Minibinder design against a bacterial PIN domain-containing protein

The target is a bacterial PIN domain-containing protein.

Target sequence: MRVVFDTTLLVAAARSIRGASYALLARLPDPAFQTVISVAVFTEYRAVLLRPENLRHRTAHEAEGFLDFLISTSQLQEVYFRWRPALPDPDDDLILELAVAARCRYIVTHNLRDFQGADQWGIATVTPGDFLKLIQKTT

Starting binder: MREFERIFEEYRRRAERGEGELVELEISAMDRLMMKLVELQREARSEEEKREAVEAYHRAFDEAFEFFARAEEEEARRRGGGR

Predicted complex (target, then binder):
């Protein structure tokens, strides 16, 4: 199944290696799911992870290495269209646009409210913790 | 792939010798395992080699994660549980 990781997942993983967000990133690549990225979404990932408050115990160089891991384990989805913002936060539209273009089953996020309209495109939203439980049960 | 095991062993030895903070050693070890996987995926000549690299990576990551979790717990006990 194809999924999009929201930036809230990456921020949580950068701030704690003991949470579900980090556990999901560490499982990449996993046969149970395939993460997708677009140029726009990855640009946002990089911008957020290089903020000083999100580096934590990493140098900027180490954070770039982690970003390289994300690129290497994710499938690049081209997004050729943009439409009017469908969600309250325009930055969340990048995530939804990607999920629609890639025909993702899930958006994985800590902020479920941000994506309440996603079900219009048949896309479910889940927390990192619930998604981790979901893929662990499908052993 | 023994390359992942060698990476973990290096950081395990550094942790045992008290060479740095455990959280920093763990993050560095995990980042190096991740980067080694990237390298091996680029060099793989078949889908079988890619799958073998992923399996070895997950095994080494799980072993390292378990080791550092225990080390953190042991350190916390010595300091009276204050973290």
């Amino acid at each position: 199944m194809r999924v999009v990781f929201d930036t809230t997942l990456l921020v949580a993983a950068a701030r704690s290696i003991r949470g579900a967000s980090y556990a999901l990133l560490a499982r990449l690549p996993d046969p149970a799911f395939q993460t997708v990225i677009s140029v726009a979404v990855f640009t946002e990932y990089r911008a957020v992870l290089l903020r000083p408050e999100n580096l934590r115990h990493r140098t900027a160089h180490e954070a770039e290495g982690f970003l390289d891991f994300l690129i290497s384990t994710s499938q690049l989805q081209e997004v050729y269209f943009r439409w009017r913002p469908a969600l309250p936060d325009p930055d969340d539209d990048l995530i939804l646009e990607l999920a629609v273009a890639a025909r993702c089953r899930y958006i994985v996020t800590h902020n479920l409210r941000d994506f309440q309209g996603a079900d219009q495109w048949g896309i479910a939203t889940v927390t990192p913790g619930d998604f981790l439980k979901l893929i662990q049960k499908t052993t | 792939m023994r390359e992942f095991e060698r990476i973990f062993e290096e950081y395990r030895r550094r942790a045992e010798r008290g060479e740095g903070e455990l959280v920093e050693l763990e993050i560095s070890a995990m980042d190096r395992l991740m980067m080694k996987l990237v390298e091996l995926q680029r060099e793989a000549r078949s889908e079988e080699e890619k799958r073998e690299a992923v399996e070895a990576y997950h095994r080494a990551f799980d072993e390292a994660f378990e080791f550092f979790a225990r080390a953190e717990e042991e350190e916390a006990r010595r300091r009276g549980g204050g973290r």

All structures and changes in binding described here are predictions, not measurements.

1. The first step combines I27A, M34I and H58F. In the starting binder, I27 rests against target I17, H57 and R58, M34 against target F66 and F69, and H58 hydrogen-bonds to the target backbone at R27 and P29. The set is predicted to destabilize the complex greatly, so the starting design remains the baseline. No reliable binding pose emerges, and no single substitution can be blamed.

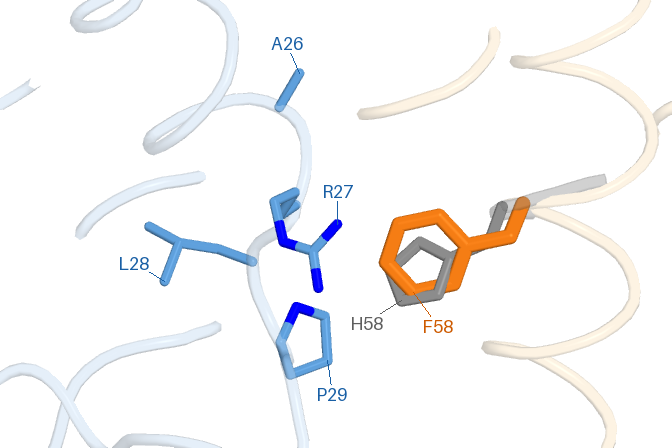
H58F, overlaid on the starting pose, with the old side chain gray, the new one orange and target A26, R27, L28 and P29 blue. The close-ups each come from a single predicted structure, whose polar contacts are dashed; the discussion ignores those that don't recur across predictions.

2. Y57V replaces a helix 3 tyrosine that touches target F69 and hydrogen-bonds to the backbone of target A26. A large destabilization is predicted, and the baseline stands. The binder cannot be placed with confidence; valine is probably too short to reach F69, and it has no hydroxyl.

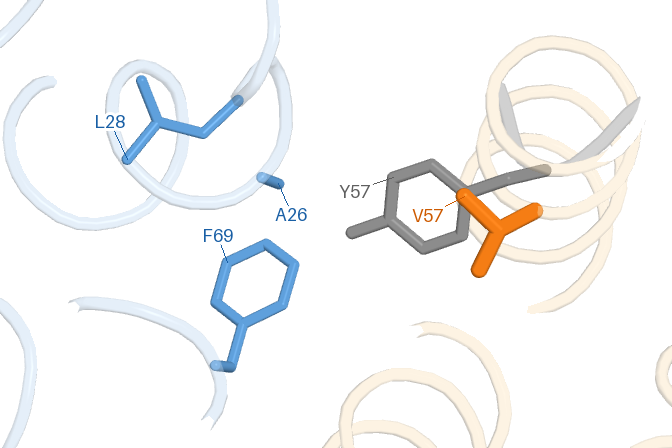
Y57V beside target A26, L28 and F69.

3. D31T changes a helix 2 aspartate that forms a salt bridge with target R58. It is predicted to stabilize the complex greatly and joins the baseline. T31 lies against target E62, binder S28 gains a hydrogen bond to that glutamate, and binder H58 settles against target P29, although Y57 loses its bond to the target backbone. Removing a negative charge near E62 plausibly outweighs the lost salt bridge.

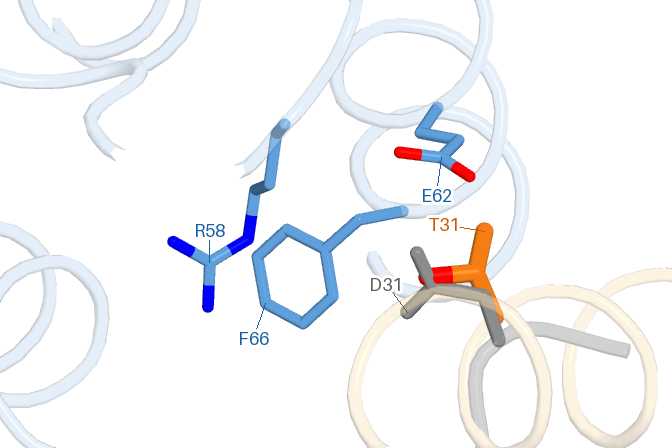
D31T with target R58, E62 and F66.

4. M34L, M35L and F61V alter residues that touch, respectively, target F66 and F69, target G65, and target Y22 and A26. Together they are predicted to destabilize the complex and are dropped. Both leucines keep the old partners, while V61 only grazes A26 and binder M30 and F65 take up Y22. Branched leucine may fit less well than flexible methionine, but its effect cannot be separated from that of F61V.

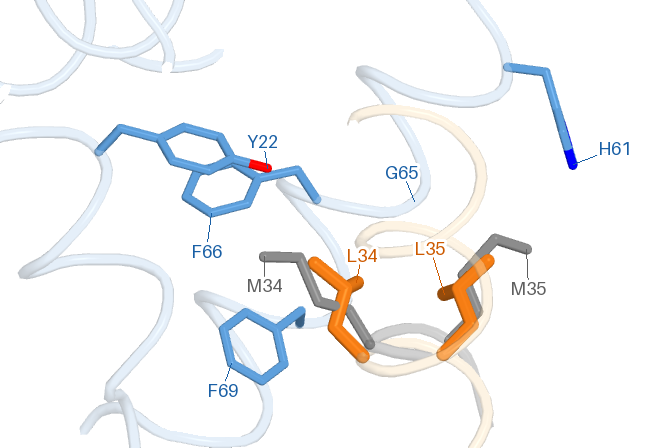
M34L and M35L near target G65, F66 and F69.

5. This step makes T31V, M34Y and H58F. T31 contacts target E62, M34 meets target F66 and F69, and H58 touches target R27 and P29, bonding to the latter's backbone. The prediction is a strongly destabilized complex, leaving the baseline unchanged. There is no dependable pose to inspect. As in step 1, phenylalanine cannot supply histidine's hydrogen bond, but both steps also replace M34, so the cause stays open.

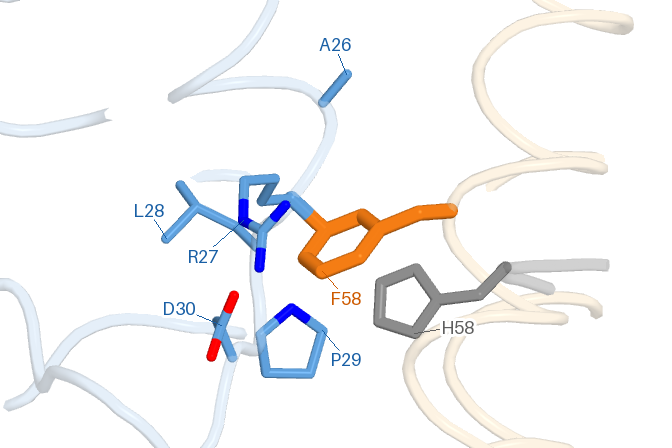
H58F alongside target residues A26 through D30.

6. Y57D puts an acid in place of the ring lying against target F69. It is predicted to destabilize the complex severely and is discarded. D57 makes no lasting contact with the target. Taken with Y57V, this suggests that the position needs a large side chain able to reach F69.

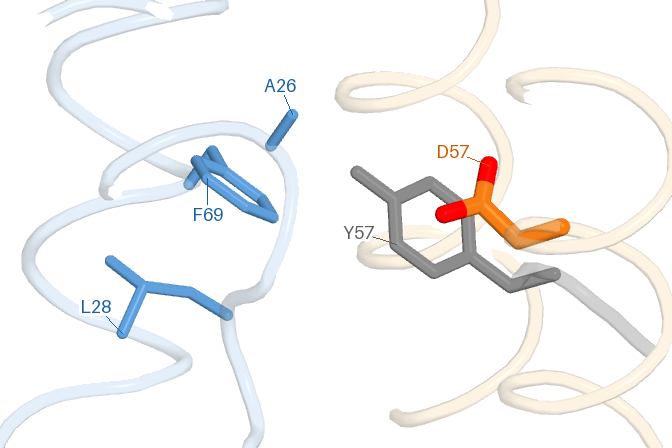
Y57D with target A26, L28 and F69.

7. Q41K, F61A and F65M come together. Q41 has no persistent target contact, F61 covers target Y22 and A26, and F65 leans on target R18. The combination is predicted to stabilize the complex and becomes the baseline. K41 hydrogen-bonds to the side chain and backbone of target S72. A61 loses contact, but binder M65 takes over A26 and M30 takes over Y22. Binder E24 also bonds to target H57, and Y57 regains its backbone bond. Lysine's reach and the repacking may both help, though neither is tested alone.

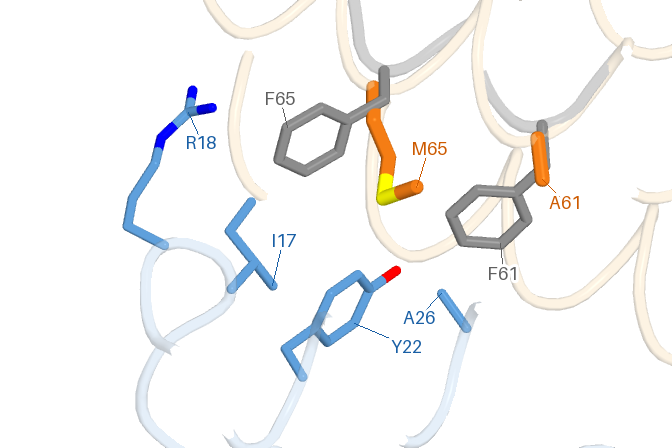
F65M and F61A with target I17, R18, Y22 and A26.

8. F68W enlarges a helix 3 ring that only brushes target R18. Predicted stability is essentially unchanged, so F68 stays. W68 reaches target I17 and binder R32 pairs with target E62, but the binder loses its E26 salt bridge to target R18 and its E24 bond to target H57. The gains and losses may cancel.

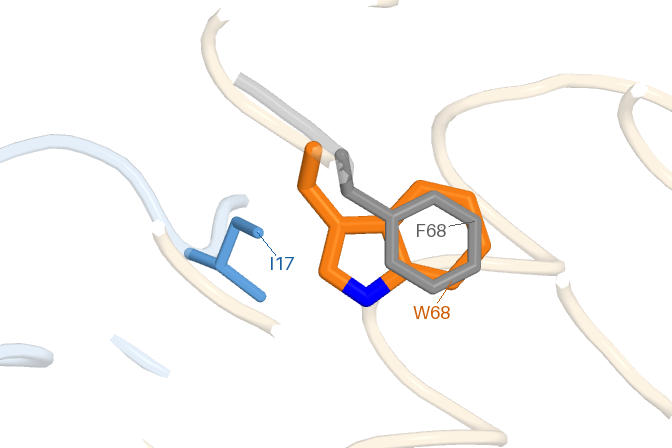
F68W next to target I17.

9. Next are I27A, A69R and E72L. I27 sits among target I17, H57 and R58, A69 grazes target R18, and E72 forms a salt bridge with that arginine. Destabilization is predicted, and none is kept. A27 retains only H57, R69 remains marginal, and L72 touches R18 without pairing with its charge. Reduced packing and a less favorable charge balance around R18 are both plausible causes.

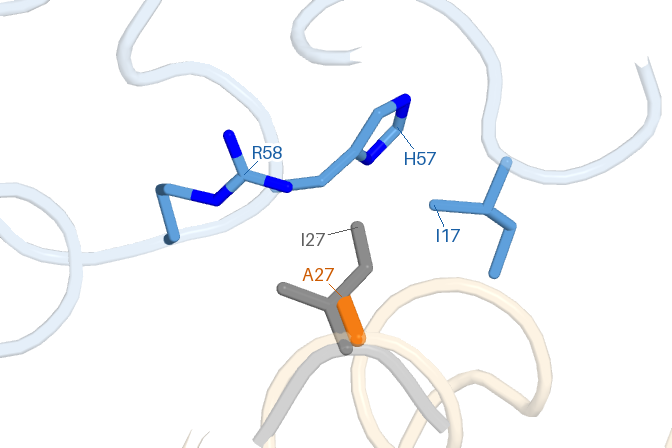
I27A with target I17, H57 and R58.

10. E24A, V54I and F68V change a glutamate hydrogen-bonded to target H57, a valine against target P29 and a ring skimming target R18. They are predicted to destabilize the complex, so the baseline holds. Each new residue keeps the same neighbor, but alanine cannot form the hydrogen bond. That loss may contribute, although step 8 loses the same bond at no net cost.

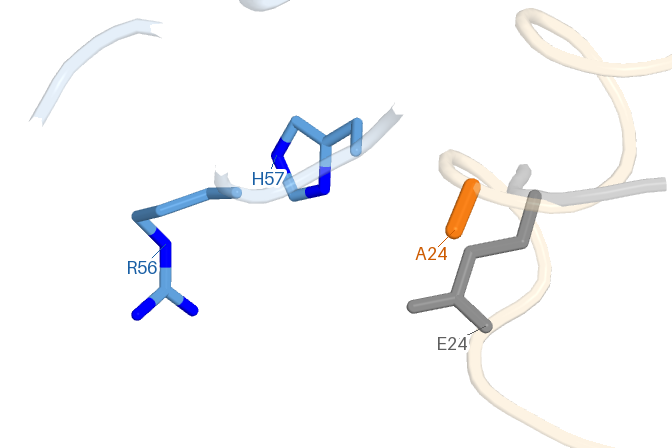
E24A near target R56 and H57.

11. V38H replaces a helix 2 valine nestled against target F69 and S72. This substitution alone is predicted to destabilize the complex greatly and is rejected. H38 keeps S72 but loses F69, and binder K41 loses its bond to the S72 side chain. The site probably suits a compact nonpolar group better than a polar ring.

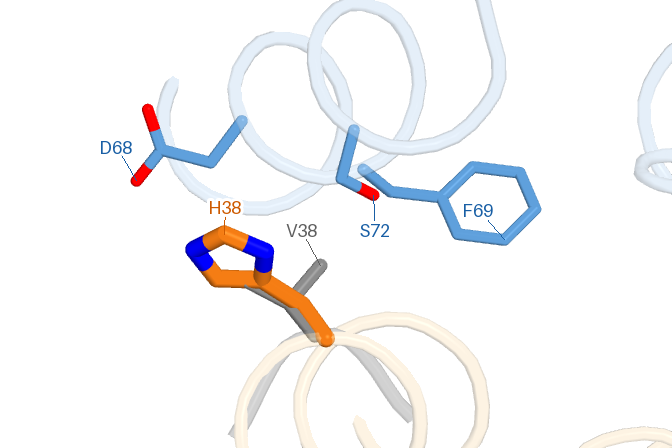
V38H with target D68, F69 and S72.

12. This step joins I27L, Y57E and F68R. I27 contacts target I17, H57 and R58, Y57 links target F69 with the A26 backbone, and F68 lightly touches target R18. Strong destabilization is predicted, and the baseline is retained. No trustworthy pose is found. Y57E is a likely contributor given steps 2 and 6, though the other substitutions may share the cost.

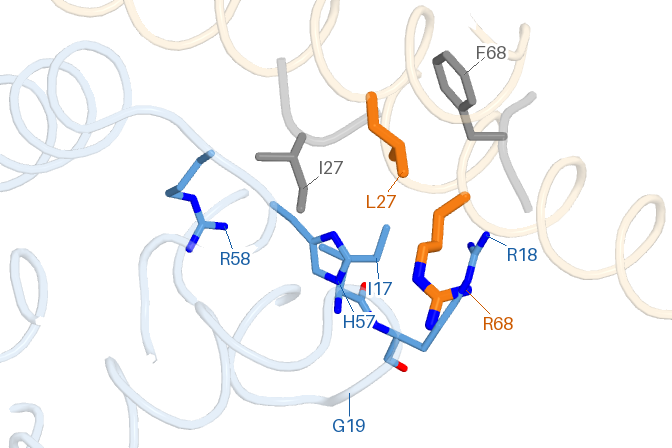
I27L and F68R, overlaid on the baseline pose, with target I17, R18, H57 and R58.

13. L37P changes a helix 2 leucine in faint contact with target P29 and F69. The complex is predicted to be much less stable, so L37 remains. P37 makes no sustained contact, and neighboring V38 trades target S72 for D68. Proline lacks the backbone NH needed within a helix, so it probably distorts the segment that presents M34, V38 and K41 to the target.

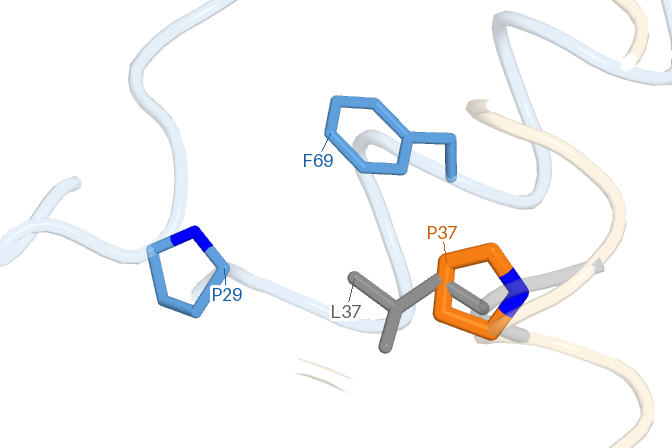
L37P near target P29 and F69.

14. I27V, M30A and E72L alter the binder's packing against target I17, H57 and R58, its contact with target Y22, and its salt bridge to target R18, respectively. They are predicted to destabilize the complex sharply and are not carried forward. V27 keeps its partners, while A30 and L72 scarcely reach theirs. Step 9 also includes E72L and costs less, which hints, without proving, that M30 matters for covering Y22.

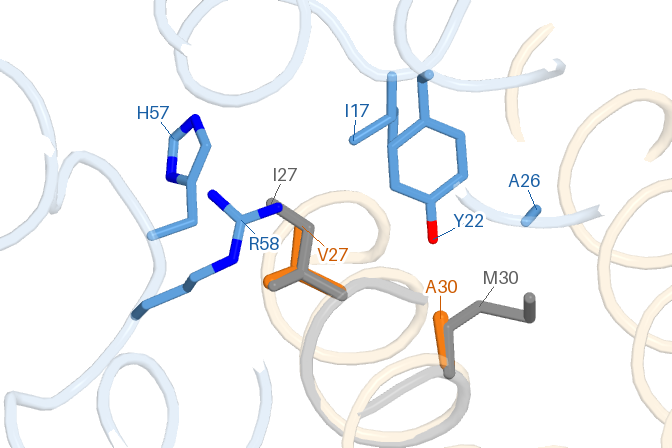
I27V and M30A with target I17, Y22, H57 and R58.

15. F68Q puts a polar amide in place of the ring at the edge of target R18. A large loss of stability is predicted, and the baseline stays. Q68 meets target I17, while binder E24 and E26 lose their polar links to target H57 and R18. F68W shares these changes without the penalty, so the contacts do not explain the result.

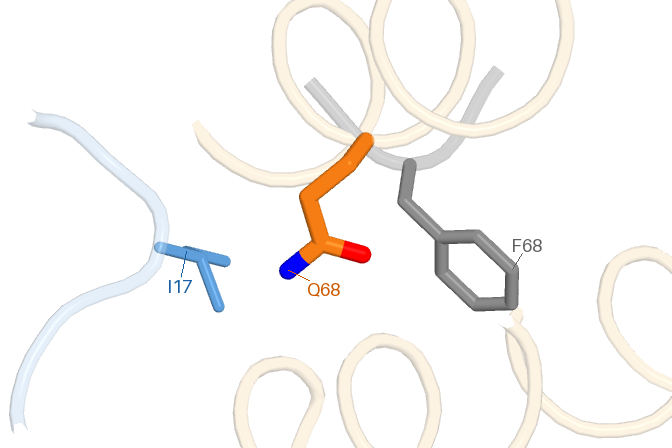
F68Q next to target I17.

16. M65I swaps the methionine resting on target A26 for a branched side chain. It is predicted to leave stability about the same, and M65 is kept. I65 only grazes target R18 and A26, suggesting that close packing at this position is not essential.

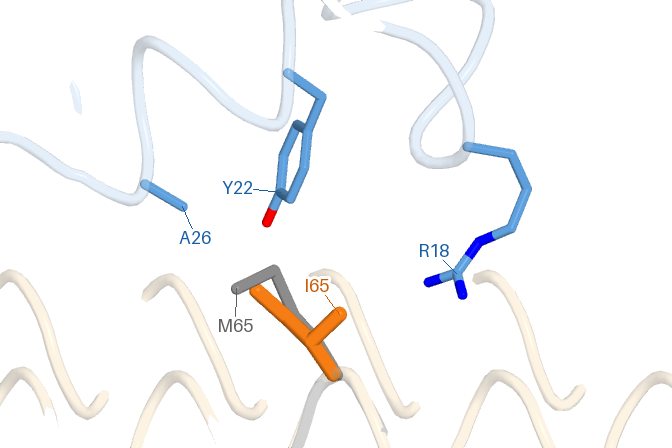
M65I with target R18, Y22 and A26.

The best design is the baseline from step 7, carrying D31T, Q41K, F61A and F65M. Its interface is modelled with confidence, and its complex is predicted to be far more stable than the starting one.

Final binder: MREFERIFEEYRRRAERGEGELVELEISAMTRLMMKLVELKREARSEEEKREAVEAYHRAADEAMEFFARAEEEEARRRGGGR

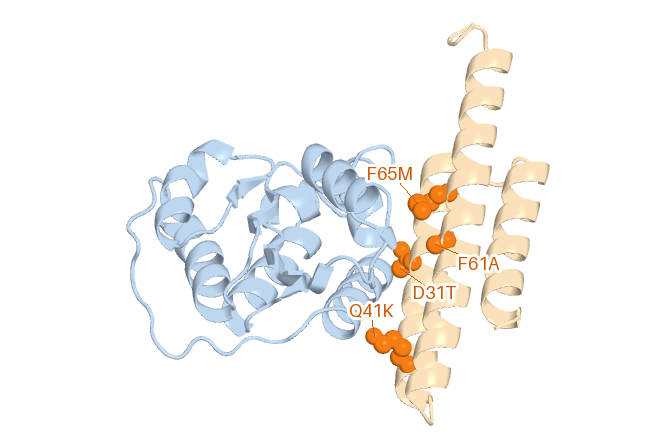
The whole final complex, with the target pale blue, the binder pale orange and side chains that differ from the start as orange spheres.

The predictions favor nonpolar packing around target F66 and F69, supplied by binder M34, compact V38 and aromatic Y57, with single substitutions supporting the latter two. They also favor neutral threonine over aspartate at binder position 31, beside target E62, and an aromatic ring over glutamine at position 68.

Other preferences rest on combined substitutions and are less certain. Sizeable hydrophobic side chains appear to suit binder positions 27, against target I17, H57 and R58, and 30, against target Y22. Around them, the modelled interface uses hydrogen bonds from binder K41 to target S72, H58 to the target backbone at R27 and P29, and E24 to target H57, while binder acids E26 and E72 pair with target R18. Position 61 can be small in the final context, and position 65 accepts methionine or isoleucine.

The predictions most clearly disfavor a short side chain at binder position 57, histidine at 38, aspartate at 31, glutamine at 68 and proline at 37 within helix 2. Those last two suggest that even a position with little target contact is not necessarily free to change.